The target is a polymerase nucleotidyl transferase domain-containing protein from unclassified Elusimicrobiota.

Target sequence, possibly one domain of the protein: MIDQEIVNRTIPILKSYGVARASIFGSFVRGEQTPKSDIDLLIQPPLGMTLFGLGGLCSDLEDALHRPVDLVQYDFIKPSLRKTIMNEKIDIL

Starting nanobody, numbered sequentially along the chain: QVQLVESGGGLVQPGRSLRLSCAASGYTLSRHLVAWYRQAPGKQRELVASIGSGGYANYADSVKGRFTISRDNGKNTVYLQMNSLKPEDTAVYYCNVYALDYWGQGTQVTVSS

This is the structural model for those sequences.
């Protein structure tokens, strides 16, 4: 089950970076999360965002959510996981 | 105790410039995402500009090329330089630090002929 507080804190940060499409997946979607679980996010970065921009986004999300964040770009989902992730994901942005 | 104070607003003619400041006490801004929002009467609050902990800046389409966000870590302050102001920029401007979910009281910007 998705924690609404996590969603509410995530969306404004993504928008502040110009991200217009994002989903959450993984243990938080399946209700299997622990207090220490990573938050798994799919994002579509805006055109021209560098790896430094992505690194900054990840750091700012971790700062706000007080836990590790794993950012995956929609275009670069590991092929072996694509079906599972795309079937379970919940669009938040 | 954390406080965020916006300043630098005022009444100006179209085409002029203003520089807004967001100063923090009780909290260090240098490692955090800071954003400027604005809200005009009867409208929803909208994102204007942001600067990430790593320095990545982003702008709303309506202000790109006119507004610049910057950070002075020595003064623990984030600035919004607003050039070529238009009447449509009239609003109360707020800064926000997402990590703390804190908002200031805002500073009024009025652009009128």
């Amino acid at each position: 089950m998705i924690d609404q507080e996590i969603v509410n804190r995530t969306i404004p940060i993504l928008k502040s970076y110009g991200v217009a499409r994002a989903s959450i997946f993984g243990s938080f979607v399946r209700g299997e999360q622990t207090p220490k679980s990573d938050i798994d996010l799919l994002i579509q970065p805006p055109l021209g965002m560098t790896l430094f921009g992505l690194g900054g986004l990840c750091s700012d999300l971790e700062d706000a959510l007080h836990r590790p964040v794993d950012l995956v770009q929609y275009d670069f989902i590991k092929p072996s996981l694509r079906k599972t992730i795309m079937n379970e994901k919940i669009d938040i942005l | 105790q954390v406080q965020l104070v916006e300043s630098g607003g005022g009444l100006v003619q179209p085409g002029r410039s203003l520089r807004l400041s967001c100063a923090a006490s009780g909290y260090t801004l240098s490692r955090h995402l800071v954003a400027w929002y604005r809200q005009a009467p009867g409208k929803q609050r909208e994102l204007v500009a942001s600067i990430g902990s790593g320095g990545y800046a982003n702008y709303a389409d309506s202000v790109k090329g006119r507004f610049t966000i910057s950070r002075d870590n020595g003064k623990n302050t984030v600035y919004l330089q607003m050039n070529s102001l238009k009447p449509e920029d009239t609003a109360v401007y707020y800064c926000n630090v997402y990590a703390l979910d804190y908002w200031g009281q805002g500073t009024q910007v009025t652009v009128s002929s």

All structures and binding outcomes here are computational estimates, and none has been measured.

The first candidate carries L33I in the binder's CDR1, where Leu33 packs against the target's Ile13, Ser16, Tyr17 and Asp60. Is it predicted to lose or gain affinity relative to the starting design? It loses a great deal, and no reliable pose emerges. Isoleucine is just as hydrophobic but branches closer to the backbone, so shape probably matters here.

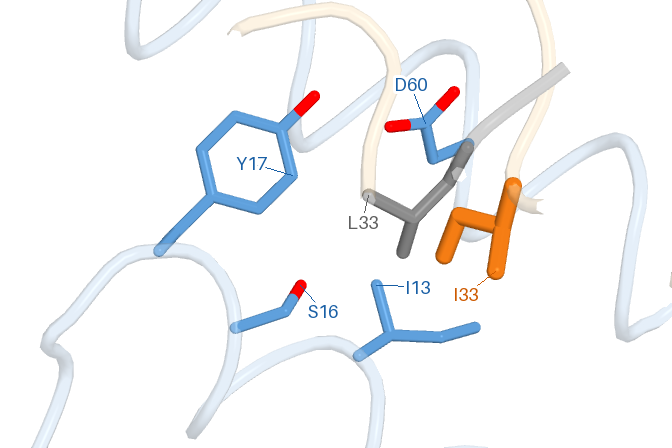
L33I beside Ile13, Ser16, Tyr17 and Asp60, with the old side chain gray, the new one orange and target residues blue. Here and below, any dashes link polar atoms that lie close in one sampled model; only those that persist from model to model count as bonds in the text.

The next candidate pairs G52L with Y98R. In CDR2, Gly52 grazes the target's Tyr17 and Asp60. In CDR3, Tyr98 lies against the target's Pro12, Ile13 and Ser16, and hydrogen-bonds to Ser16 and, through its backbone, to Arg9. Is predicted affinity enhanced over the starting design? No, it is sharply diminished, with no convincing placement. Leucine may crowd the interface, or arginine may suit the largely nonpolar patch poorly.

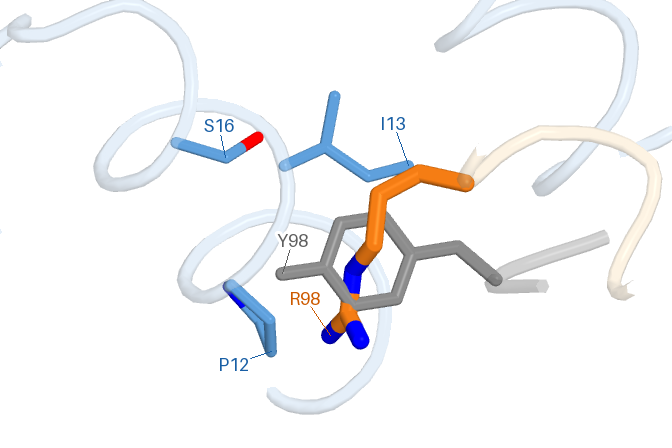
Y98R near the target's Pro12, Ile13 and Ser16.

G52T, N58G and D101W come together. Besides Gly52, they replace CDR2's Asn58, which rests on the target's Ser16 and Tyr17 and hydrogen-bonds to the Ser16 backbone, and CDR3's Asp101, which brushes Arg9. Would the modelled grip loosen? Yes, greatly, leaving the pose uncertain. Losing the asparagine's hydrogen bond is one plausible cause, though either added bulk could contribute.

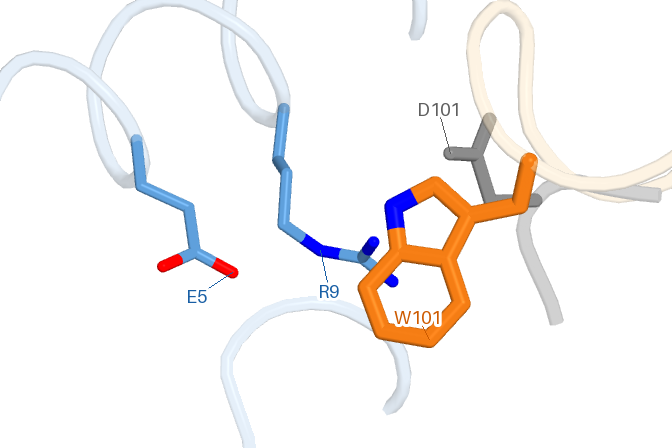
D101W, laid onto the earlier pose, with the target's Glu5 and Arg9.

Y98E and A99G alter the binder's Tyr98, on the helix bearing Pro12 and Ile13, and Ala99, which packs against the target's Asp63. Would this be a predicted step backward? Yes, a long one, with no dependable docking. Glutamate brings charge to a nonpolar surface, while glycine removes a contact and may make the loop floppier.

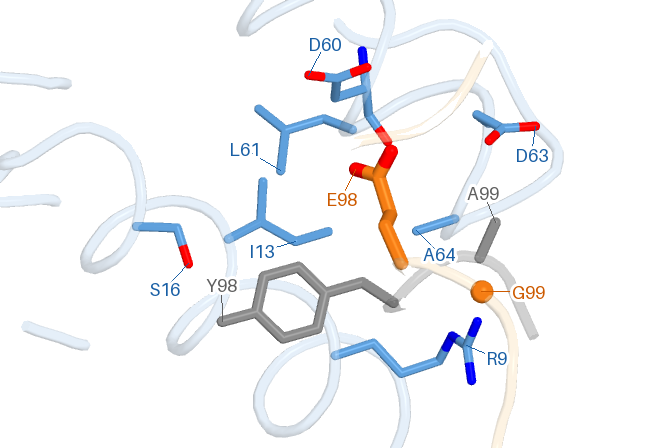
Y98E and A99G, laid onto the earlier pose, near the target's Arg9, Ile13, Ser16, Asp63 and Ala64.

G52S, N58D and Y98P change three binder residues along one target helix: Gly52 close to Tyr17, Asn58 bonded to Ser16, and Tyr98 over Pro12 and Ile13. Is predicted binding preserved? No, it is much reduced, and the complex is poorly defined. Aspartate cannot donate asparagine's hydrogen bond, and proline constrains the backbone, but the effects cannot be separated.

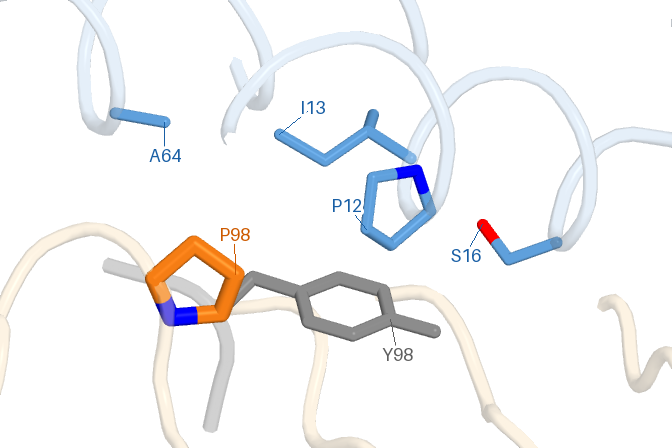
Y98P with the target's Pro12, Ile13, Ser16 and Ala64.

H32K replaces a CDR1 histidine that hydrogen-bonds to the target's Asp63. Is predicted binding lower or higher? Higher, and this becomes the best design so far. Lys32 makes no lasting contact, and the binder's Tyr98 loses its backbone bond to Arg9, so the contacts do not explain the gain. A positive charge may simply suit the acidic neighborhood of the target's Asp60 and Asp63.

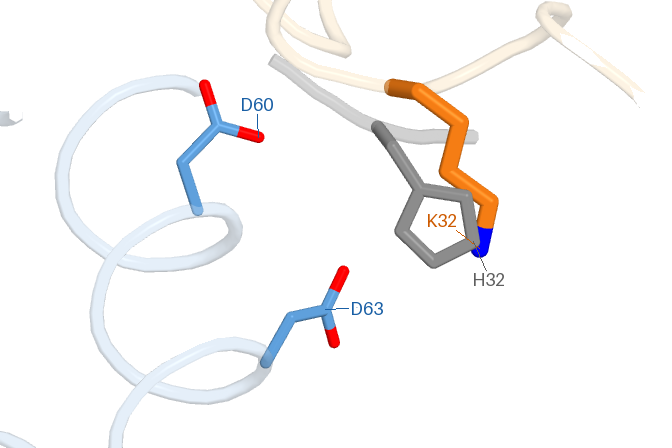
H32K near the target's Asp60 and Asp63.

With Lys32 carried forward, G52Y, G54S and Y56R rework CDR2. The binder's Gly52 skims Tyr17 and Asp60, its Gly54 skims the target's Gly56, and its Tyr56 packs on Tyr17, Met49 and Gly53. Is affinity expected to fall or rise? It falls steeply, without a credible pose. A large ring may not fit at position 52, and arginine may poorly replace the aromatic packing at 56.

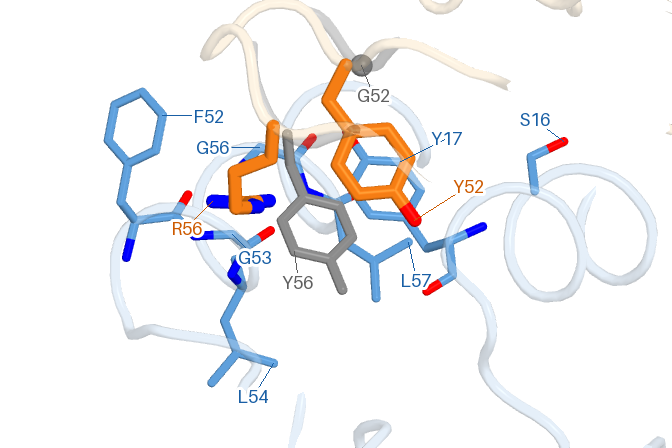
Y56R and G52Y, laid onto the earlier pose, near the target's Ser16, Tyr17, Phe52 and Gly53.

G54N alone adds an amide side chain where the binder's glycine only just reaches the target's Gly56. Does it enhance predicted affinity over the best design so far? No, affinity is greatly diminished, and no pose can be trusted. So slight a contact explains little, although the loop in this design may accommodate the change badly.

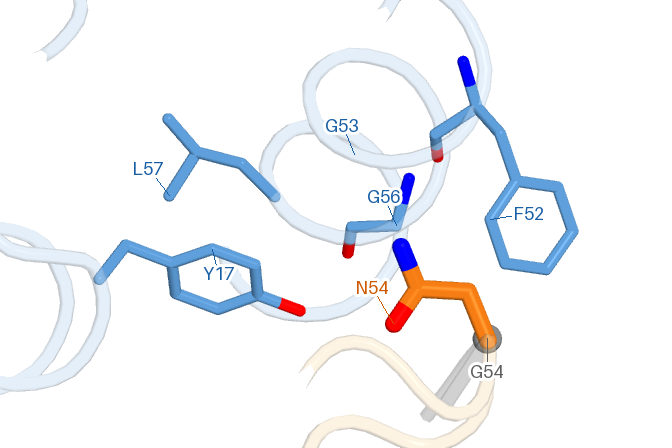
G54N, laid onto the earlier pose, near the target's Tyr17, Phe52, Gly53 and Gly56.

L100K puts a charge in CDR3, at a leucine with no consistent target contact. Would the binder be expected to lose grip? Yes, severely, and its placement becomes doubtful. No lost contact accounts for this, but a nonpolar residue here may help support the loop.

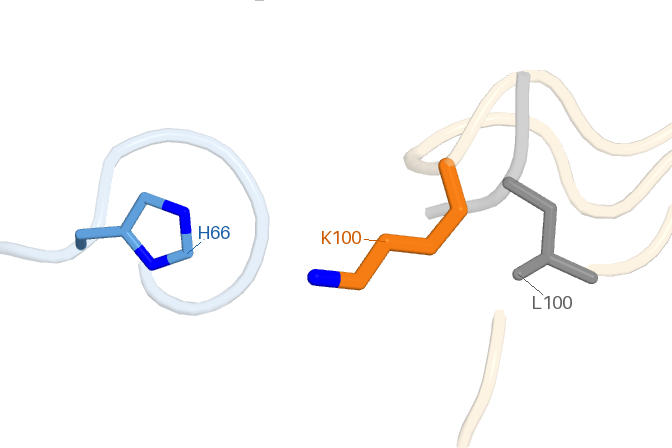
L100K, laid onto the earlier pose, with the target's His66.

L33R and Y56Q replace the binder's Leu33, now resting on Ile13 and Ser16, and Tyr56, resting on Tyr17, Met49 and Gly53. Do the predictions make this a step backward? Yes, a major one, with no settled pose. Both substitutions make packing residues more polar, which probably suits these surfaces poorly.

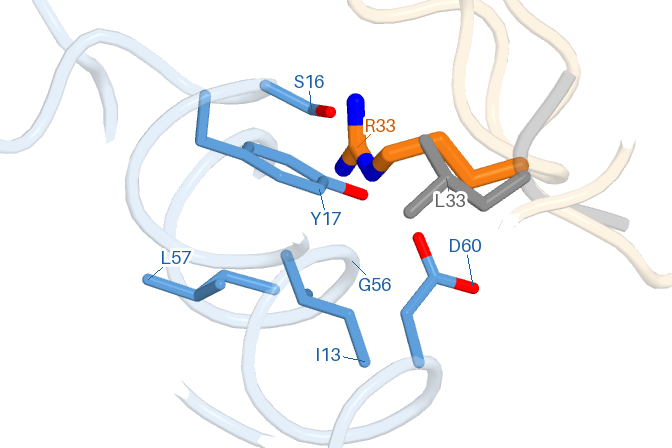
L33R, laid onto the earlier pose, among the target's Ile13, Ser16, Tyr17 and Asp60.

R31M changes a CDR1 arginine with no stable contact, while S53A changes a CDR2 serine that hydrogen-bonds to the target's Asp60 through both backbone and side chain. Is modelled binding preserved? No, it drops heavily, and the docking is unreliable. Alanine lacks the hydroxyl that pairs with Asp60, a likely cost, though R31M is not tested separately.

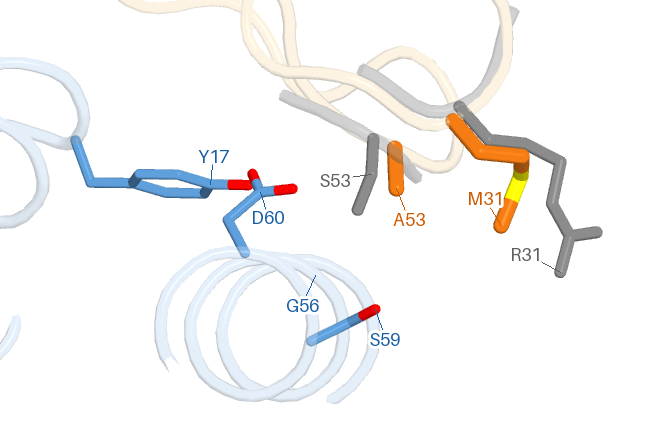
S53A and R31M, laid onto the earlier pose, with the target's Tyr17, Gly56, Ser59 and Asp60.

Y98L and L100M both fall in CDR3, where Tyr98 now packs on the target's Pro12 and Ile13 and Leu100 has no regular partner. Is computed binding lower or higher? Much higher, and both join the best design so far. Leu98 keeps the same partners, and Met100 stays out of steady contact. Elsewhere, the binder's Lys32 forms a salt bridge with Asp63, Leu33 trades Ser16 for Tyr17, and framework Leu47 settles against Ser16. The smaller leucine may let the binder seat better, but the credit belongs to the pair.

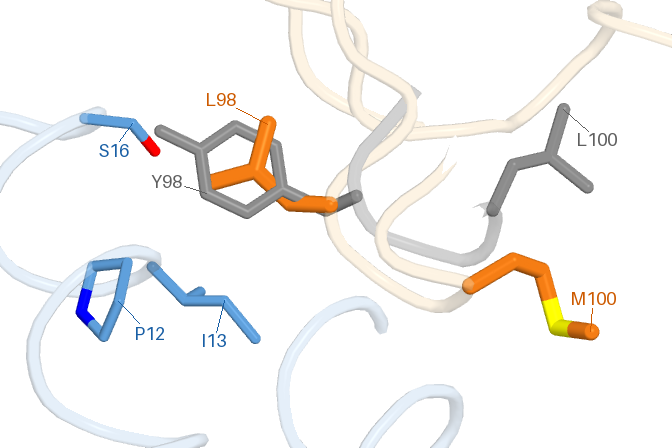
Y98L and L100M with the target's Pro12, Ile13 and Ser16.

G54N is tried on this updated design, in which the binder's Gly54 has no persistent contact. Does predicted affinity go down or up? Far down, with no believable pose. The contacts offer no explanation, and the CDR3 changes evidently do not make asparagine acceptable here.

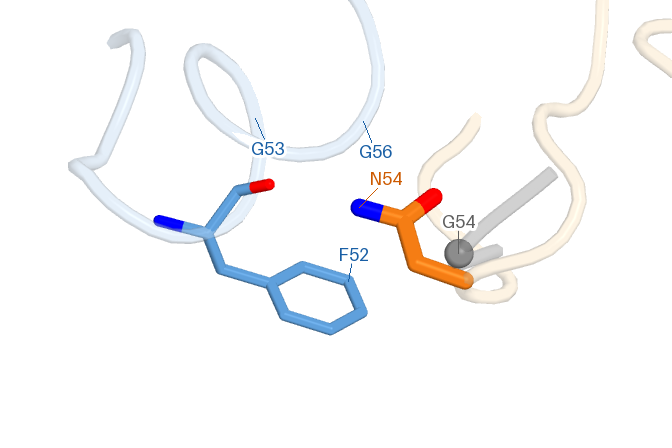
G54N, laid onto the earlier pose, beside the target's Phe52, Gly53 and Gly56.

Y56H and L98T alter the binder's Tyr56, against Tyr17, Met49 and Gly53, and Leu98, against Pro12 and Ile13. Is affinity expected to be enhanced? No, it is strongly diminished, and the pose is unresolved. Both replacements are smaller and more polar, so they probably cover these patches less well.

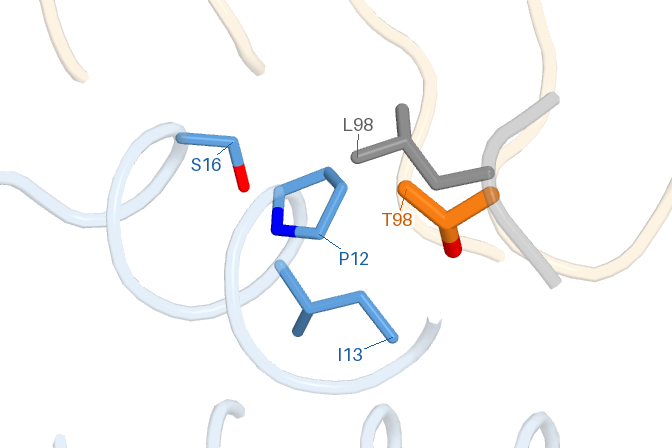
L98T, laid onto the earlier pose, near the target's Pro12, Ile13 and Ser16.

K32N and Y56L replace the lysine paired with the target's Asp63 and the tyrosine lying on Tyr17, Met49 and Gly53. Would the predicted grip loosen? Yes, drastically, with no firm placement. Asparagine cannot form a salt bridge, and leucine lacks a flat ring, so either loss could be responsible.

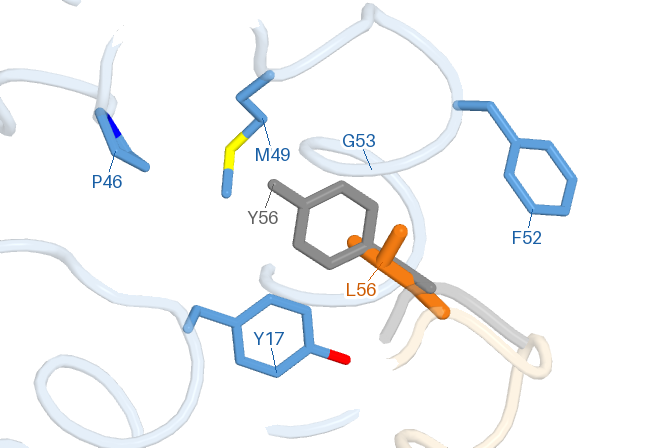
Y56L near the target's Tyr17, Met49, Phe52 and Gly53.

A99M lengthens a CDR3 side chain that sits against the target's Asp63 and Ala64. Is this predicted to set the binder back? Yes, a long way. Met99 makes only glancing contact with Ala64 and no longer packs on Asp63, suggesting that this spot favors a small residue.

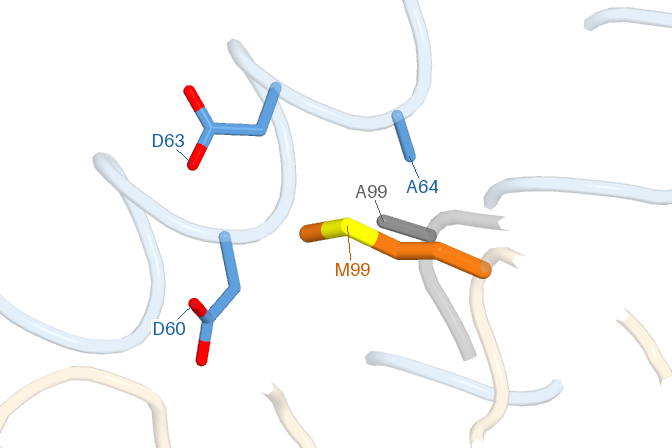
A99M beside the target's Asp60, Asp63 and Ala64.

G55V changes a CDR2 glycine with no steady partner, and L98S changes the leucine covering the target's Pro12 and Ile13. Is binding expected to be preserved? No, it is greatly reduced, and no clear pose remains. Serine offers little hydrophobic surface, and valine may strain the CDR2 turn.

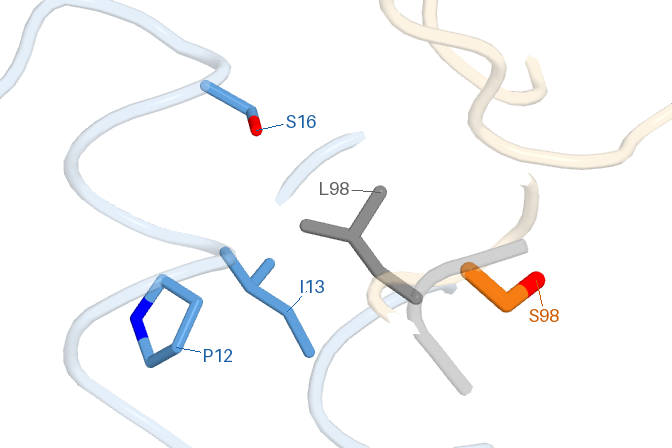
L98S with the target's Pro12, Ile13 and Ser16.

R31N, G54N and A57L alter one CDR1 and two CDR2 residues, none in sustained contact with the target. Is predicted binding lower or higher? Higher, and all three enter the best design so far. Asn54 packs on the target's Phe52 and hydrogen-bonds to its backbone, and the binder's Tyr56 also gains Phe52. Asn31 and Leu57 make no steady contact. Because G54N alone fares badly on the same background, one or both companions may help the loop present the asparagine.

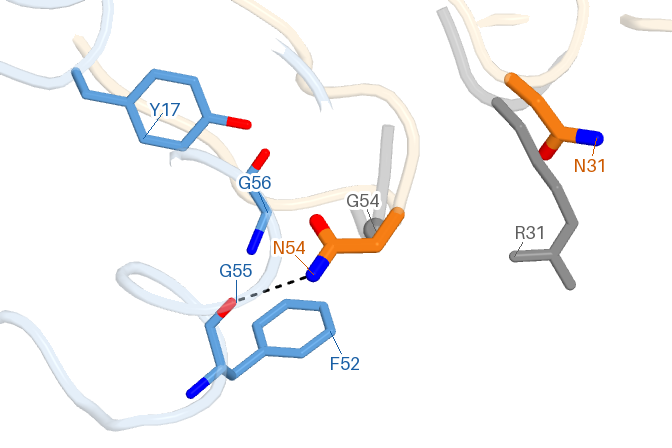
G54N and R31N with the target's Tyr17, Phe52, Gly55 and Gly56.

S53D, G55S and L98I replace the binder's Ser53, hydrogen-bonded to Asp60, Gly55, lightly touching Phe52, and Leu98, packed on Pro12 and Ile13. Is affinity predicted to be lost or gained? Lost, by a wide margin. Ile98 keeps its partners, Ser55 has none, and the binder's Leu33 regains Ser16. Asp53 packs on the target's Gly56 and Ser59, hydrogen-bonds to Ser59, and makes backbone bonds to Tyr17 and Asp60. However, its negative charge lies close to Asp60, and that repulsion may outweigh the added contacts.

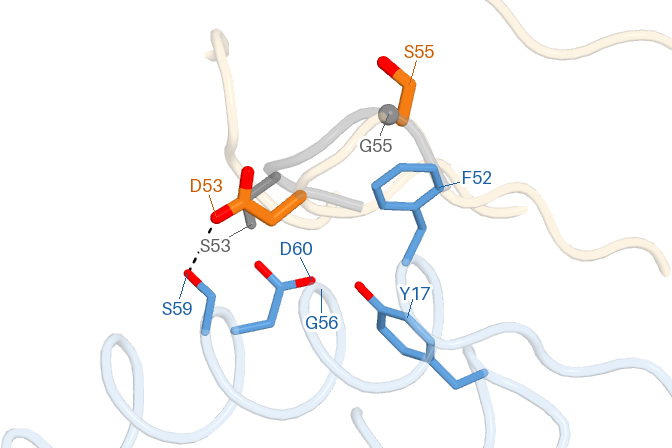
S53D and G55S near the target's Tyr17, Phe52, Gly56, Ser59 and Asp60.

The best design overall carries R31N, H32K, G54N, A57L, Y98L and L100M. It has a confidently modelled interface and is predicted to bind far better than the starting nanobody.

Final sequence: QVQLVESGGGLVQPGRSLRLSCAASGYTLSNKLVAWYRQAPGKQRELVASIGSNGYLNYADSVKGRFTISRDNGKNTVYLQMNSLKPEDTAVYYCNVLAMDYWGQGTQVTVSS

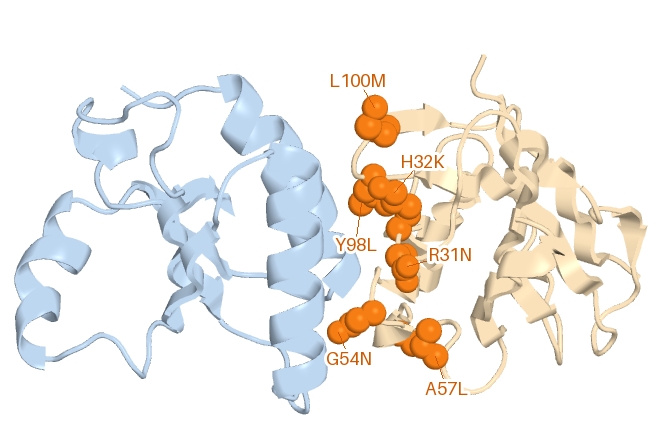
The final complex, with the target pale blue, the binder pale orange and side chains that differ from the start as orange spheres.

Along the target helix bearing Pro12, Ile13, Ser16 and Tyr17, the predictions favor leucines at binder positions 33, 47 and 98, with Ser50 and Asn58 hydrogen-bonding to the Ser16 backbone. At the target's acidic patch, they favor a positive Lys32 for Asp63 and a neutral hydrogen-bond donor, Ser53, for Asp60. A small Ala99 fits against the target's Ala64 and bonds through its backbone to Arg9. Around the target's Met49 and Phe52, they favor the aromatic Tyr56, joined by Asn54, which helps only in the candidate that also has Asn31 and Leu57.

The predictions disfavor isoleucine at binder position 33, methionine at 99 and lysine at 100, each tested alone. On the weaker evidence of combined substitutions, they also argue against enlarging Gly52 or Gly55, replacing Tyr56, putting a polar or charged residue in place of Leu98, and bringing negative charge close to the target's Asp60.